Researcher: What is the target?

Modeller: A DUF4250 domain-containing protein from Clostridioides difficile, possibly just one domain of it. The site is largely helical, spanning Asp7 to Gln16 and Arg45 to His49, with Leu9, Pro10 and Ile64 in loops. All structures and outcomes here are model predictions, plausible but untested.

Researcher: The target sequence is: MDRYTFDNLPIKEQIQYINNKLLEGNTLTNTCKDIGIGRTTIRNRFKQHGYEFNPTKKLYISIIEVVELESSSKVVRATLAMTIL

The starting nanobody, numbered sequentially along its chain, is: EVQLQESGGGLVQAGGSLRLSCAASGRTFRIDYIGWFRQAPGKEREFVAEINGIGGYTYYADSVKGRFTISRDNAKNTVYLQMNSLKPEDTAVYYCAAASANELTYSYWGQGTQVTVSS

In silico complex, binder last:
Amino acid sequence: MDRYTFDNLPIKEQIQYINNKLLEGNTLTNTCKDIGIGRTTIRNRFKQHGYEFNPTKKLYISIIEVVELESSSKVVRATLAMTIL
Amino acid sequence: EVQLQESGGGLVQAGGSLRLSCAASGRTFRIDYIGWFRQAPGKEREFVAEINGIGGYTYYADSVKGRFTISRDNAKNTVYLQMNSLKPEDTAVYYCAAASANELTYSYWGQGTQVTVSS
């Protein structure tokens, strides 16, 4: 994917593209080189949207925390839903 | 279950401004992003701008950076697109769209509002 096409995708589609390349066995360095974008630009962009690289999964993962659901039988998610929209 | 209604489109001269509104309604929905897309005659629909619900972070297509501003009013469940310094190339049907949590694409769409920019 070229740089112009990539930069003009919604953020979730940019993240999906990068993660798909990583899952195929490509490095972040080579993926960024193929697009023509800096690794630091990607990290800053994705972090601003709540995504950070997870070194265990080797993917960009949302850092949104959700209140623990399994320790209580019912959890009202009204706060998270209102935060999202 | 989520309904989106655009308004504010119209005819404007180049260099002018318009403000689009997208009112969201529905009893229960989890919206991760609300965005604007546009489609000019004979062209594919293209991304314009989006706003994230949790951090309020925005992202813009290159062609509109510095001219368009997306914002939201959570009390009214409404997202706005302030369009300044309009160009004839901005002529399109503008669609409001929403992506729910766990979706990687926008799946809820409004009917569209026409924006026409004359020279």

Would Ile54→Arg + Tyr57→Pro + Glu103→Asp weaken this binder?

Modeller: Yes, greatly, by prediction. Ile54 lies against target Ile64, Tyr57 against target Gln48 and His49, and residue 103's backbone hydrogen-bonds to target Lys12. The variant has no reliable placement, and no single mutation can be blamed.

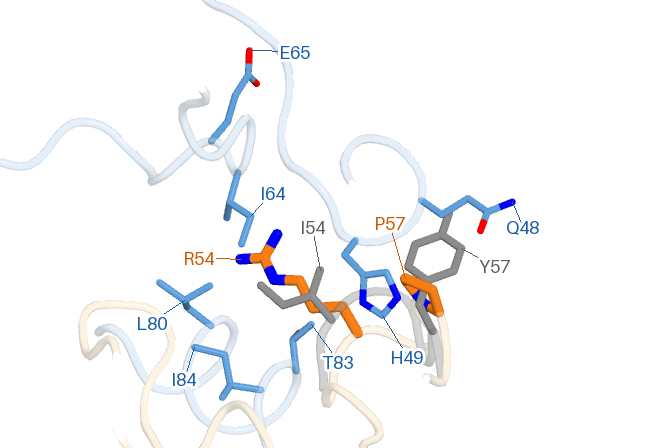
Ile54→Arg + Tyr57→Pro on the earlier pose near target Gln48, His49 and Ile64, with old side chains gray, new orange and target residues blue. Each close-up shows one of several predicted models, with close polar atoms joined by dashes; only those that persist from model to model count as bonds in the text.

Researcher: Is Tyr33→Thr + Gly53→Leu + Tyr57→Ser an upgrade or a downgrade?

Modeller: A large predicted downgrade. Two aromatic rings go, including CDR1's Tyr33, which touches target Lys12 and hydrogen-bonds to target His49. Gly53 only grazes the target. No convincing complex forms.

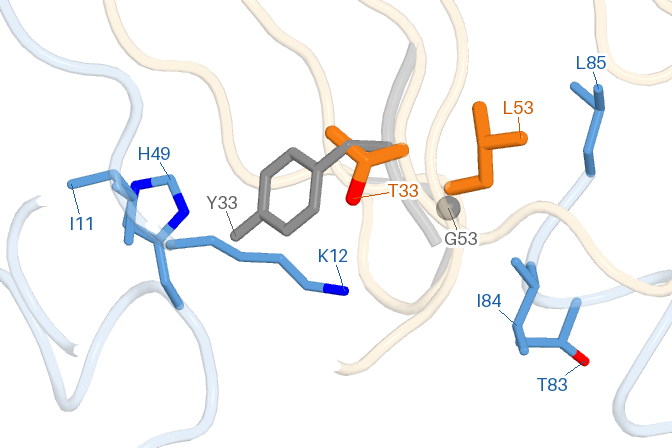
Tyr33→Thr + Gly53→Leu on the earlier pose, near target Lys12, His49 and Ile84.

Researcher: Assume Ile31→Leu + Tyr33→Thr + Tyr57→Pro. Is binding predicted to drop?

Modeller: Yes, sharply. Ile31 merely brushes target Ile84, but both tyrosines go again, and the docking becomes uncertain.

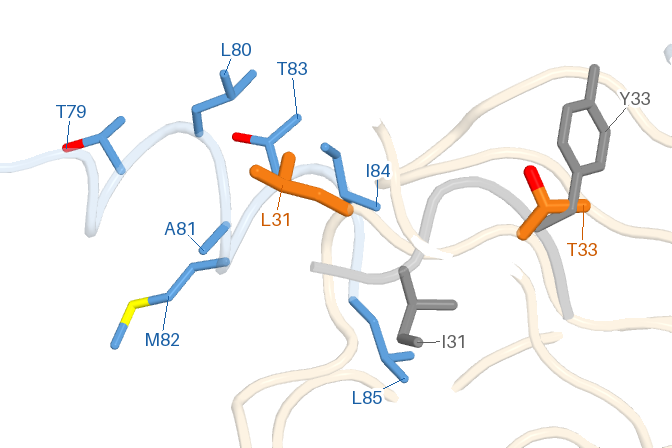
Ile31→Leu + Tyr33→Thr on the earlier pose, near target Thr79 to Leu85.

Researcher: Does Gly55→Thr + Glu103→Ser make a weaker binder?

Modeller: No, a stronger one by prediction, and it becomes the running best. In CDR2, Thr55 skims target Ile64; in CDR3, Ser103 keeps the backbone bond to target Lys12. The nanobody resettles, bringing its Ala99 against Lys12 and its Leu104 against Lys12 and Ile15. That closer fit may explain the gain.

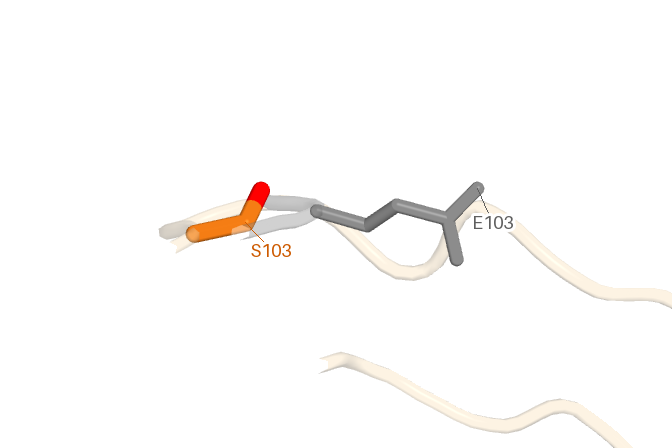
Glu103→Ser, with no target residue close enough to draw.

Researcher: Is Thr55→Ala a step up or down?

Modeller: Far down, in the model. A faint contact with target Ile64 gives way to no dependable pose. Threonine's branch or hydroxyl may support the loop, though the contacts don't explain so large a loss.

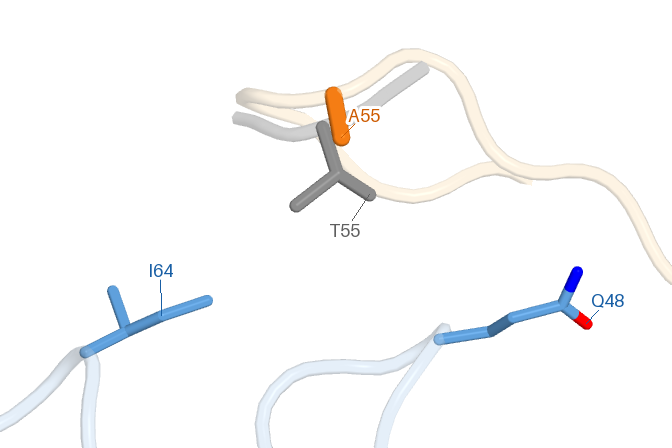
Thr55→Ala on the earlier pose, near target Gln48 and Ile64.

Researcher: With Tyr33→Asp + Tyr59→Ile, should binding fall?

Modeller: It is predicted to fall steeply, leaving no credible pose. CDR2's Tyr59 covers target Ile11 and hydrogen-bonds to Gln14 and the Asp7 backbone. Isoleucine's side chain cannot make such bonds, though Asp33 may also contribute.

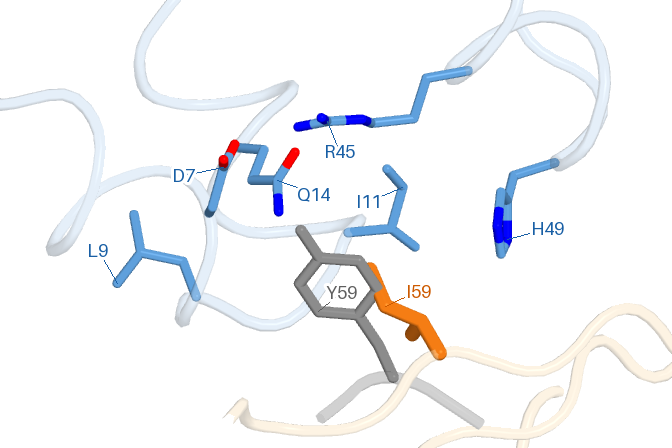
Tyr59→Ile, near target Asp7, Ile11 and Gln14.

Researcher: Would Tyr59→Trp weaken it?

Modeller: No, predicted binding is about equivalent, so the running best stays. Tryptophan meets target Ile11 and Arg45 and bonds to the Asp7 and Leu9 backbones. That may offset losing the Gln14 bond and another from binder Asp62 to target Asn8.

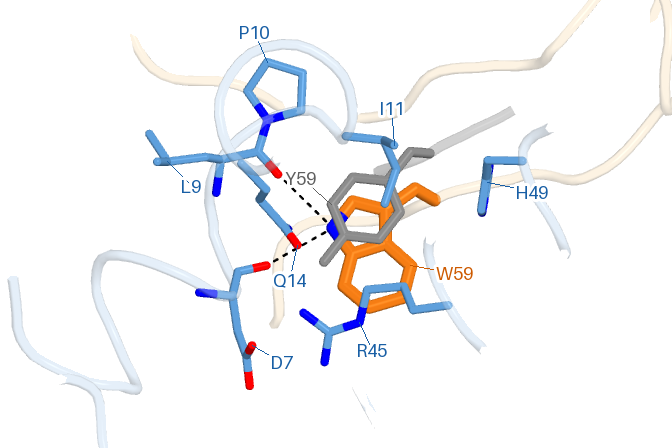
Tyr59→Trp, near target Asp7, Leu9, Ile11 and Arg45.

Researcher: Upgrade or downgrade for Glu50→Asp + Leu104→Ile?

Modeller: A major predicted downgrade. Glu50 rests on target Pro10 and bonds to the Ile11 backbone; the shorter aspartate hardly reaches either. Leu104 nestles among target Lys12, Ile15, Gln16 and Tyr51; isoleucine, branching nearer the backbone, keeps only Gln16. The binder moves, and new contacts elsewhere apparently don't compensate.

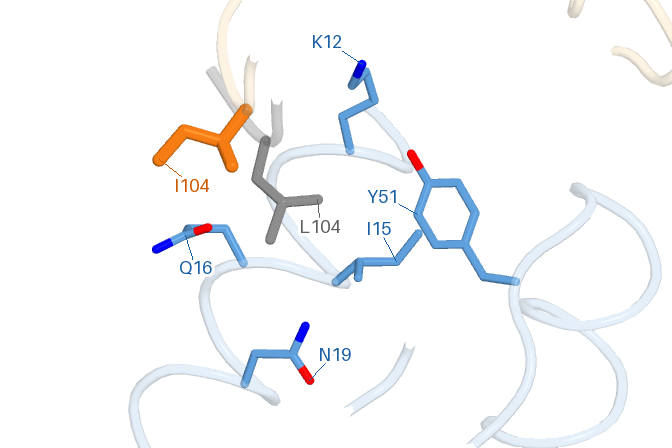
Leu104→Ile, near target Lys12, Ile15, Gln16 and Tyr51.

Researcher: Suppose Tyr33→Val. Is binding expected to drop?

Modeller: No, it is predicted to rise greatly, giving a new running best. Valine keeps the contact with target Lys12 but loses the His49 bond. Meanwhile, binder Thr55 bonds to the target's Gln48 backbone and Tyr59 meets target Arg45. Removing the bulky ring probably lets CDR2 seat better.

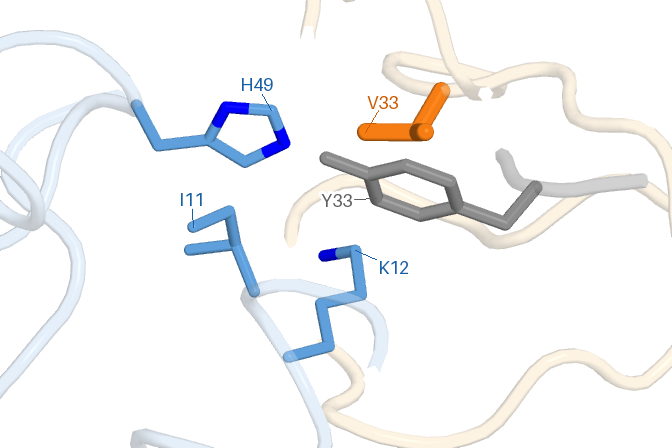
Tyr33→Val, near target Ile11, Lys12 and His49.

Researcher: Does Val33→Asp + Glu50→Asp + Leu104→Pro weaken the binder?

Modeller: Yes, severely, by prediction. Asp33 forms a salt bridge with target Lys12, but binder Asp32 loses its own. Asp50 again falls short, Pro104 gives up leucine's snug fit, and the repositioned binder loses Thr55's bond. Adding an opposite charge apparently cannot repay all that.

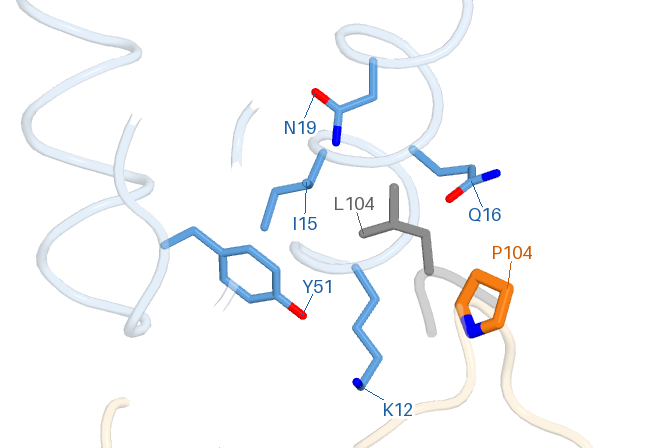
Leu104→Pro, near target Lys12, Ile15, Gln16 and Tyr51.

Researcher: Is Val33→Thr + Gly53→Leu + Tyr57→Gly an upgrade or a downgrade?

Modeller: A predicted upgrade, and the new running best. Thr33 and Gly57 touch the target only lightly, and Leu53 makes no lasting contact. However, binder Asn52 now leans on target His49, and Thr58's backbone bonds to it. Glycine may give CDR2 room to approach. Round two's similar set, with Ser57, fared badly, but it also lacked Thr55 and Ser103.

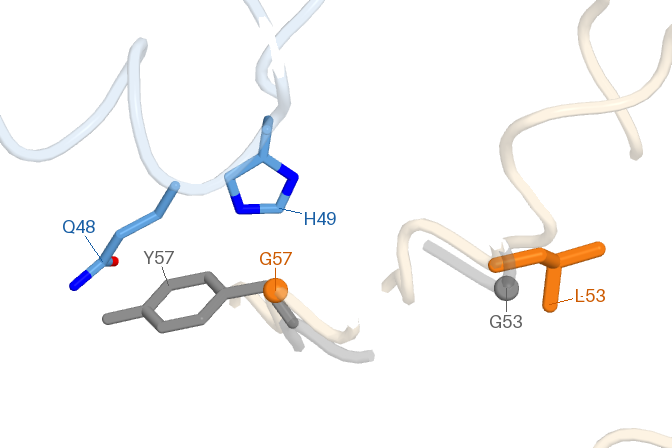
Gly53→Leu + Tyr57→Gly, near target Gln48 and His49.

Researcher: Assume Thr55→Asn + Ser103→Asp. Does predicted binding drop?

Modeller: Yes, heavily. Thr55 bonds to the target's Gln48 backbone, and Ser103's backbone to target Lys12. With both replaced, the model cannot place the binder reliably, and their effects are inseparable.

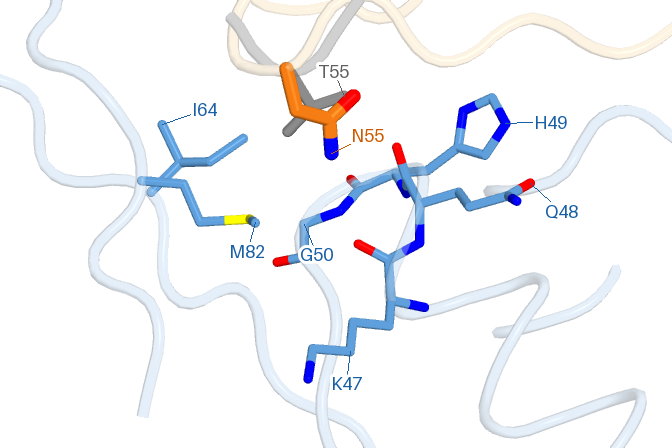
Thr55→Asn on the earlier pose, near target Gln48, His49 and Ile64.

Researcher: Would Ala101→Val make it weaker?

Modeller: No, about equal by prediction, so it isn't kept. In CDR3, alanine brushes target Lys12, Tyr51, Ser62 and Ile64. Valine presses on Ile64, but that hydrophobic contact seems to add little.

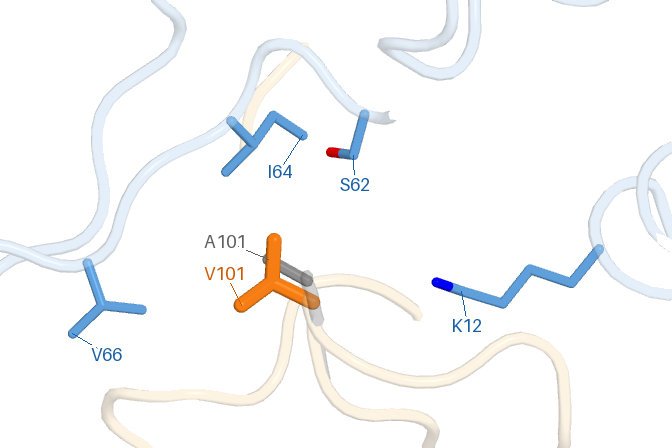
Ala101→Val, near target Lys12, Ser62 and Ile64.

Researcher: Is Thr55→Asn + Ala101→Pro + Asn102→Ser a step up or down?

Modeller: A long step down, in the model. Asn55 retains the bond to target Gln48, while Pro101 and Ser102 make only glancing contacts. Binder Asn52 no longer leans on target His49. Proline may strain CDR3, but the contacts leave the size of the loss unexplained.

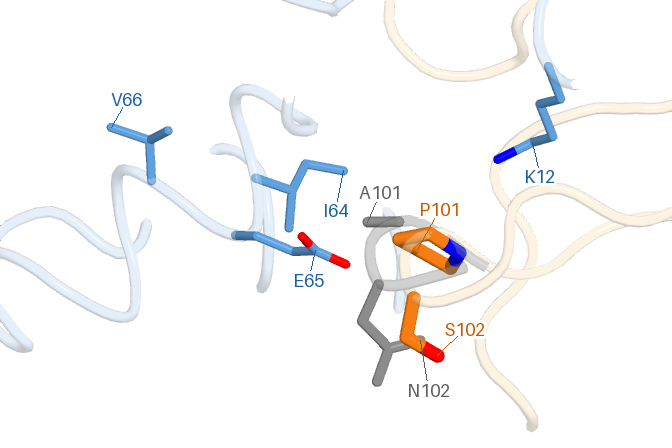
Ala101→Pro + Asn102→Ser, near target Lys12, Ile64 and Glu65.

Researcher: Given Thr55→Ser + Tyr59→Trp, should binding fall?

Modeller: Yes, a large fall is predicted. Ser55 loses the bond to target Gln48. Trp59 still covers target Ile11 and Arg45, but trades bonds to Asp7, Gln14 and Arg45 for one to Leu9's backbone. The binder shifts, loosening at target His49 and Asn8. Tryptophan was tolerated earlier, which casts suspicion on serine, although the surrounding design has changed.

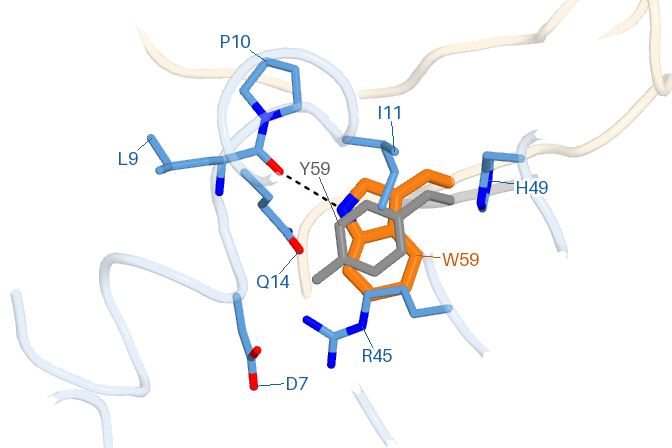
Tyr59→Trp, near target Asp7, Leu9, Gln14 and Arg45.

Researcher: Does Thr105→Tyr weaken the binder?

Modeller: Yes, considerably, by prediction. CDR3's Thr105 just grazes target Lys12; tyrosine finds no stable partner, and the binding geometry changes. Its bulk may disturb the loop beside binder Leu104.

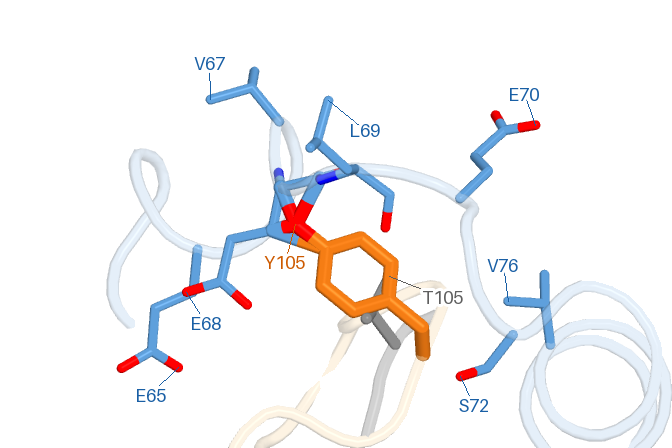
Thr105→Tyr, with the old binder laid onto the new pose, near target Glu65, Val67 and Glu68.

Researcher: Upgrade or downgrade for Phe29→Trp + Asn52→Ile?

Modeller: A steep predicted downgrade. Either ring at CDR1 position 29 scarcely meets the target. Ile52 still touches target His49, but cannot make asparagine's hydrogen bond to its backbone. The binder moves, losing backbone bonds from Thr58 to His49 and Ser100 to target Lys12. Asn52 may anchor this arrangement.

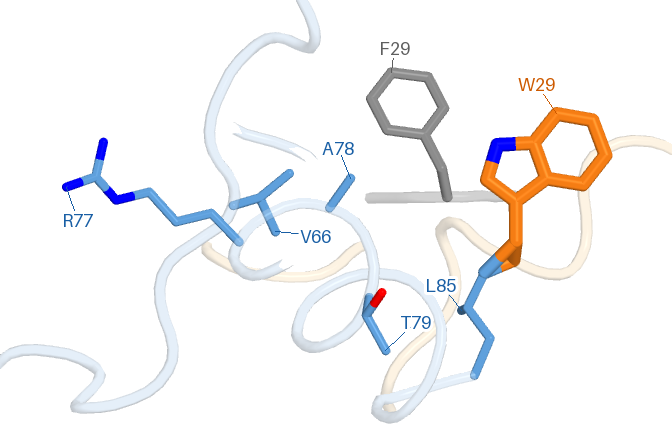
Phe29→Trp, near target Val66, Thr79 and Leu85.

Researcher: Assume Arg27→His + Gly57→Arg + Leu104→Glu. Is binding predicted to drop?

Modeller: Yes, drastically, with no trustworthy pose remaining. Arg27 has no regular target contact. Arg57 could crowd target Gln48 and His49, while Glu104 would put charge into the largely hydrophobic niche by target Ile15 and Tyr51.

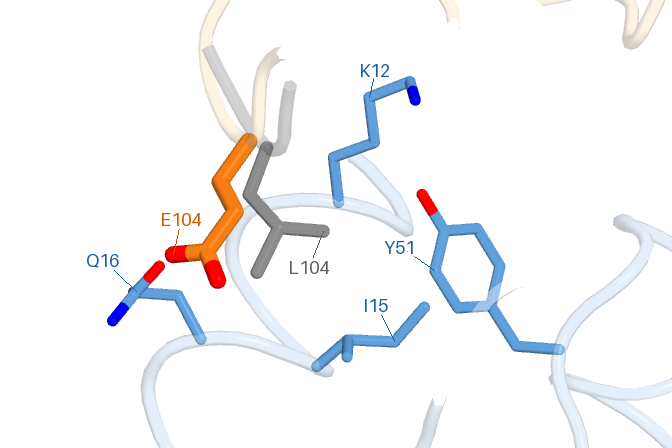
Leu104→Glu on the earlier pose, near target Lys12, Ile15, Gln16 and Tyr51.

Researcher: Would Ile31→Arg + Ala99→Gly make it weaker?

Modeller: Yes, plainly weaker by prediction. Arg31 loses a faint contact with target Thr79. Gly99 lacks the methyl that rests against target Lys12, a plausible cause.

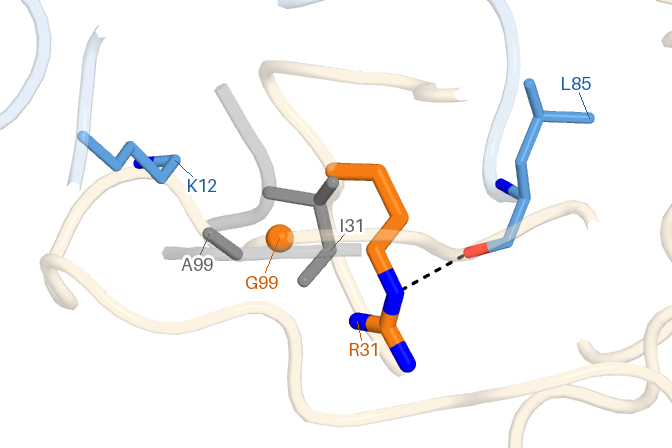
Ile31→Arg + Ala99→Gly, near target Lys12 and Leu85.

Researcher: Which design is best overall?

Modeller: Round eleven's, carrying Tyr33→Thr + Gly53→Leu + Gly55→Thr + Tyr57→Gly + Glu103→Ser. It is predicted to bind far better than the start, with a confidently modelled interface.

Its sequence is: EVQLQESGGGLVQAGGSLRLSCAASGRTFRIDTIGWFRQAPGKEREFVAEINLITGGTYYADSVKGRFTISRDNAKNTVYLQMNSLKPEDTAVYYCAAASANSLTYSYWGQGTQVTVSS

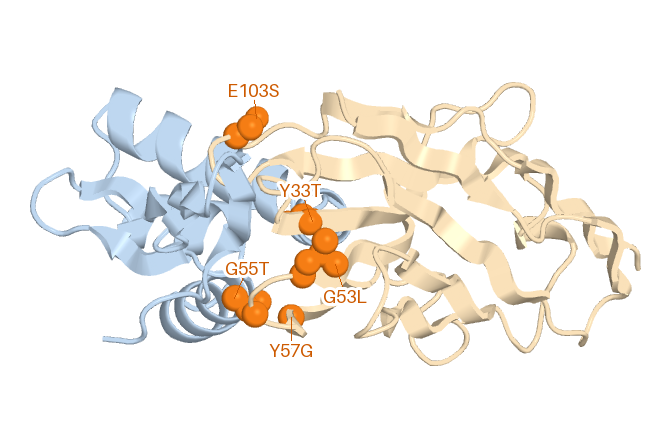
The final complex, with target pale blue, binder pale orange and side chains differing from the start as orange spheres.

Researcher: What does this target want from a binder?

Modeller: The predictions favor framework Phe37 and Phe47, with CDR3's Tyr106, around target Pro10, and Glu50 long enough to reach target Ile11's backbone. Target Lys12 takes a salt bridge from Asp32, contact from Ala99, and backbone bonds from Ser100 and Ser103. Leucine at binder position 104 fills the adjacent niche.

In CDR2, they favor a hydrogen-bonding aromatic at 59, Ile54 against target Ile64, and polar Asn52 and Thr55 bonding to the target backbone at His49 and Gln48. Small residues, valine or threonine at 33 and glycine at 57, seem to allow that close approach.

They disfavor alanine at 55 and tyrosine at 105. Shortening Glu50 or replacing Leu104 or Asn52 also looks costly, though those mutations only come in combinations.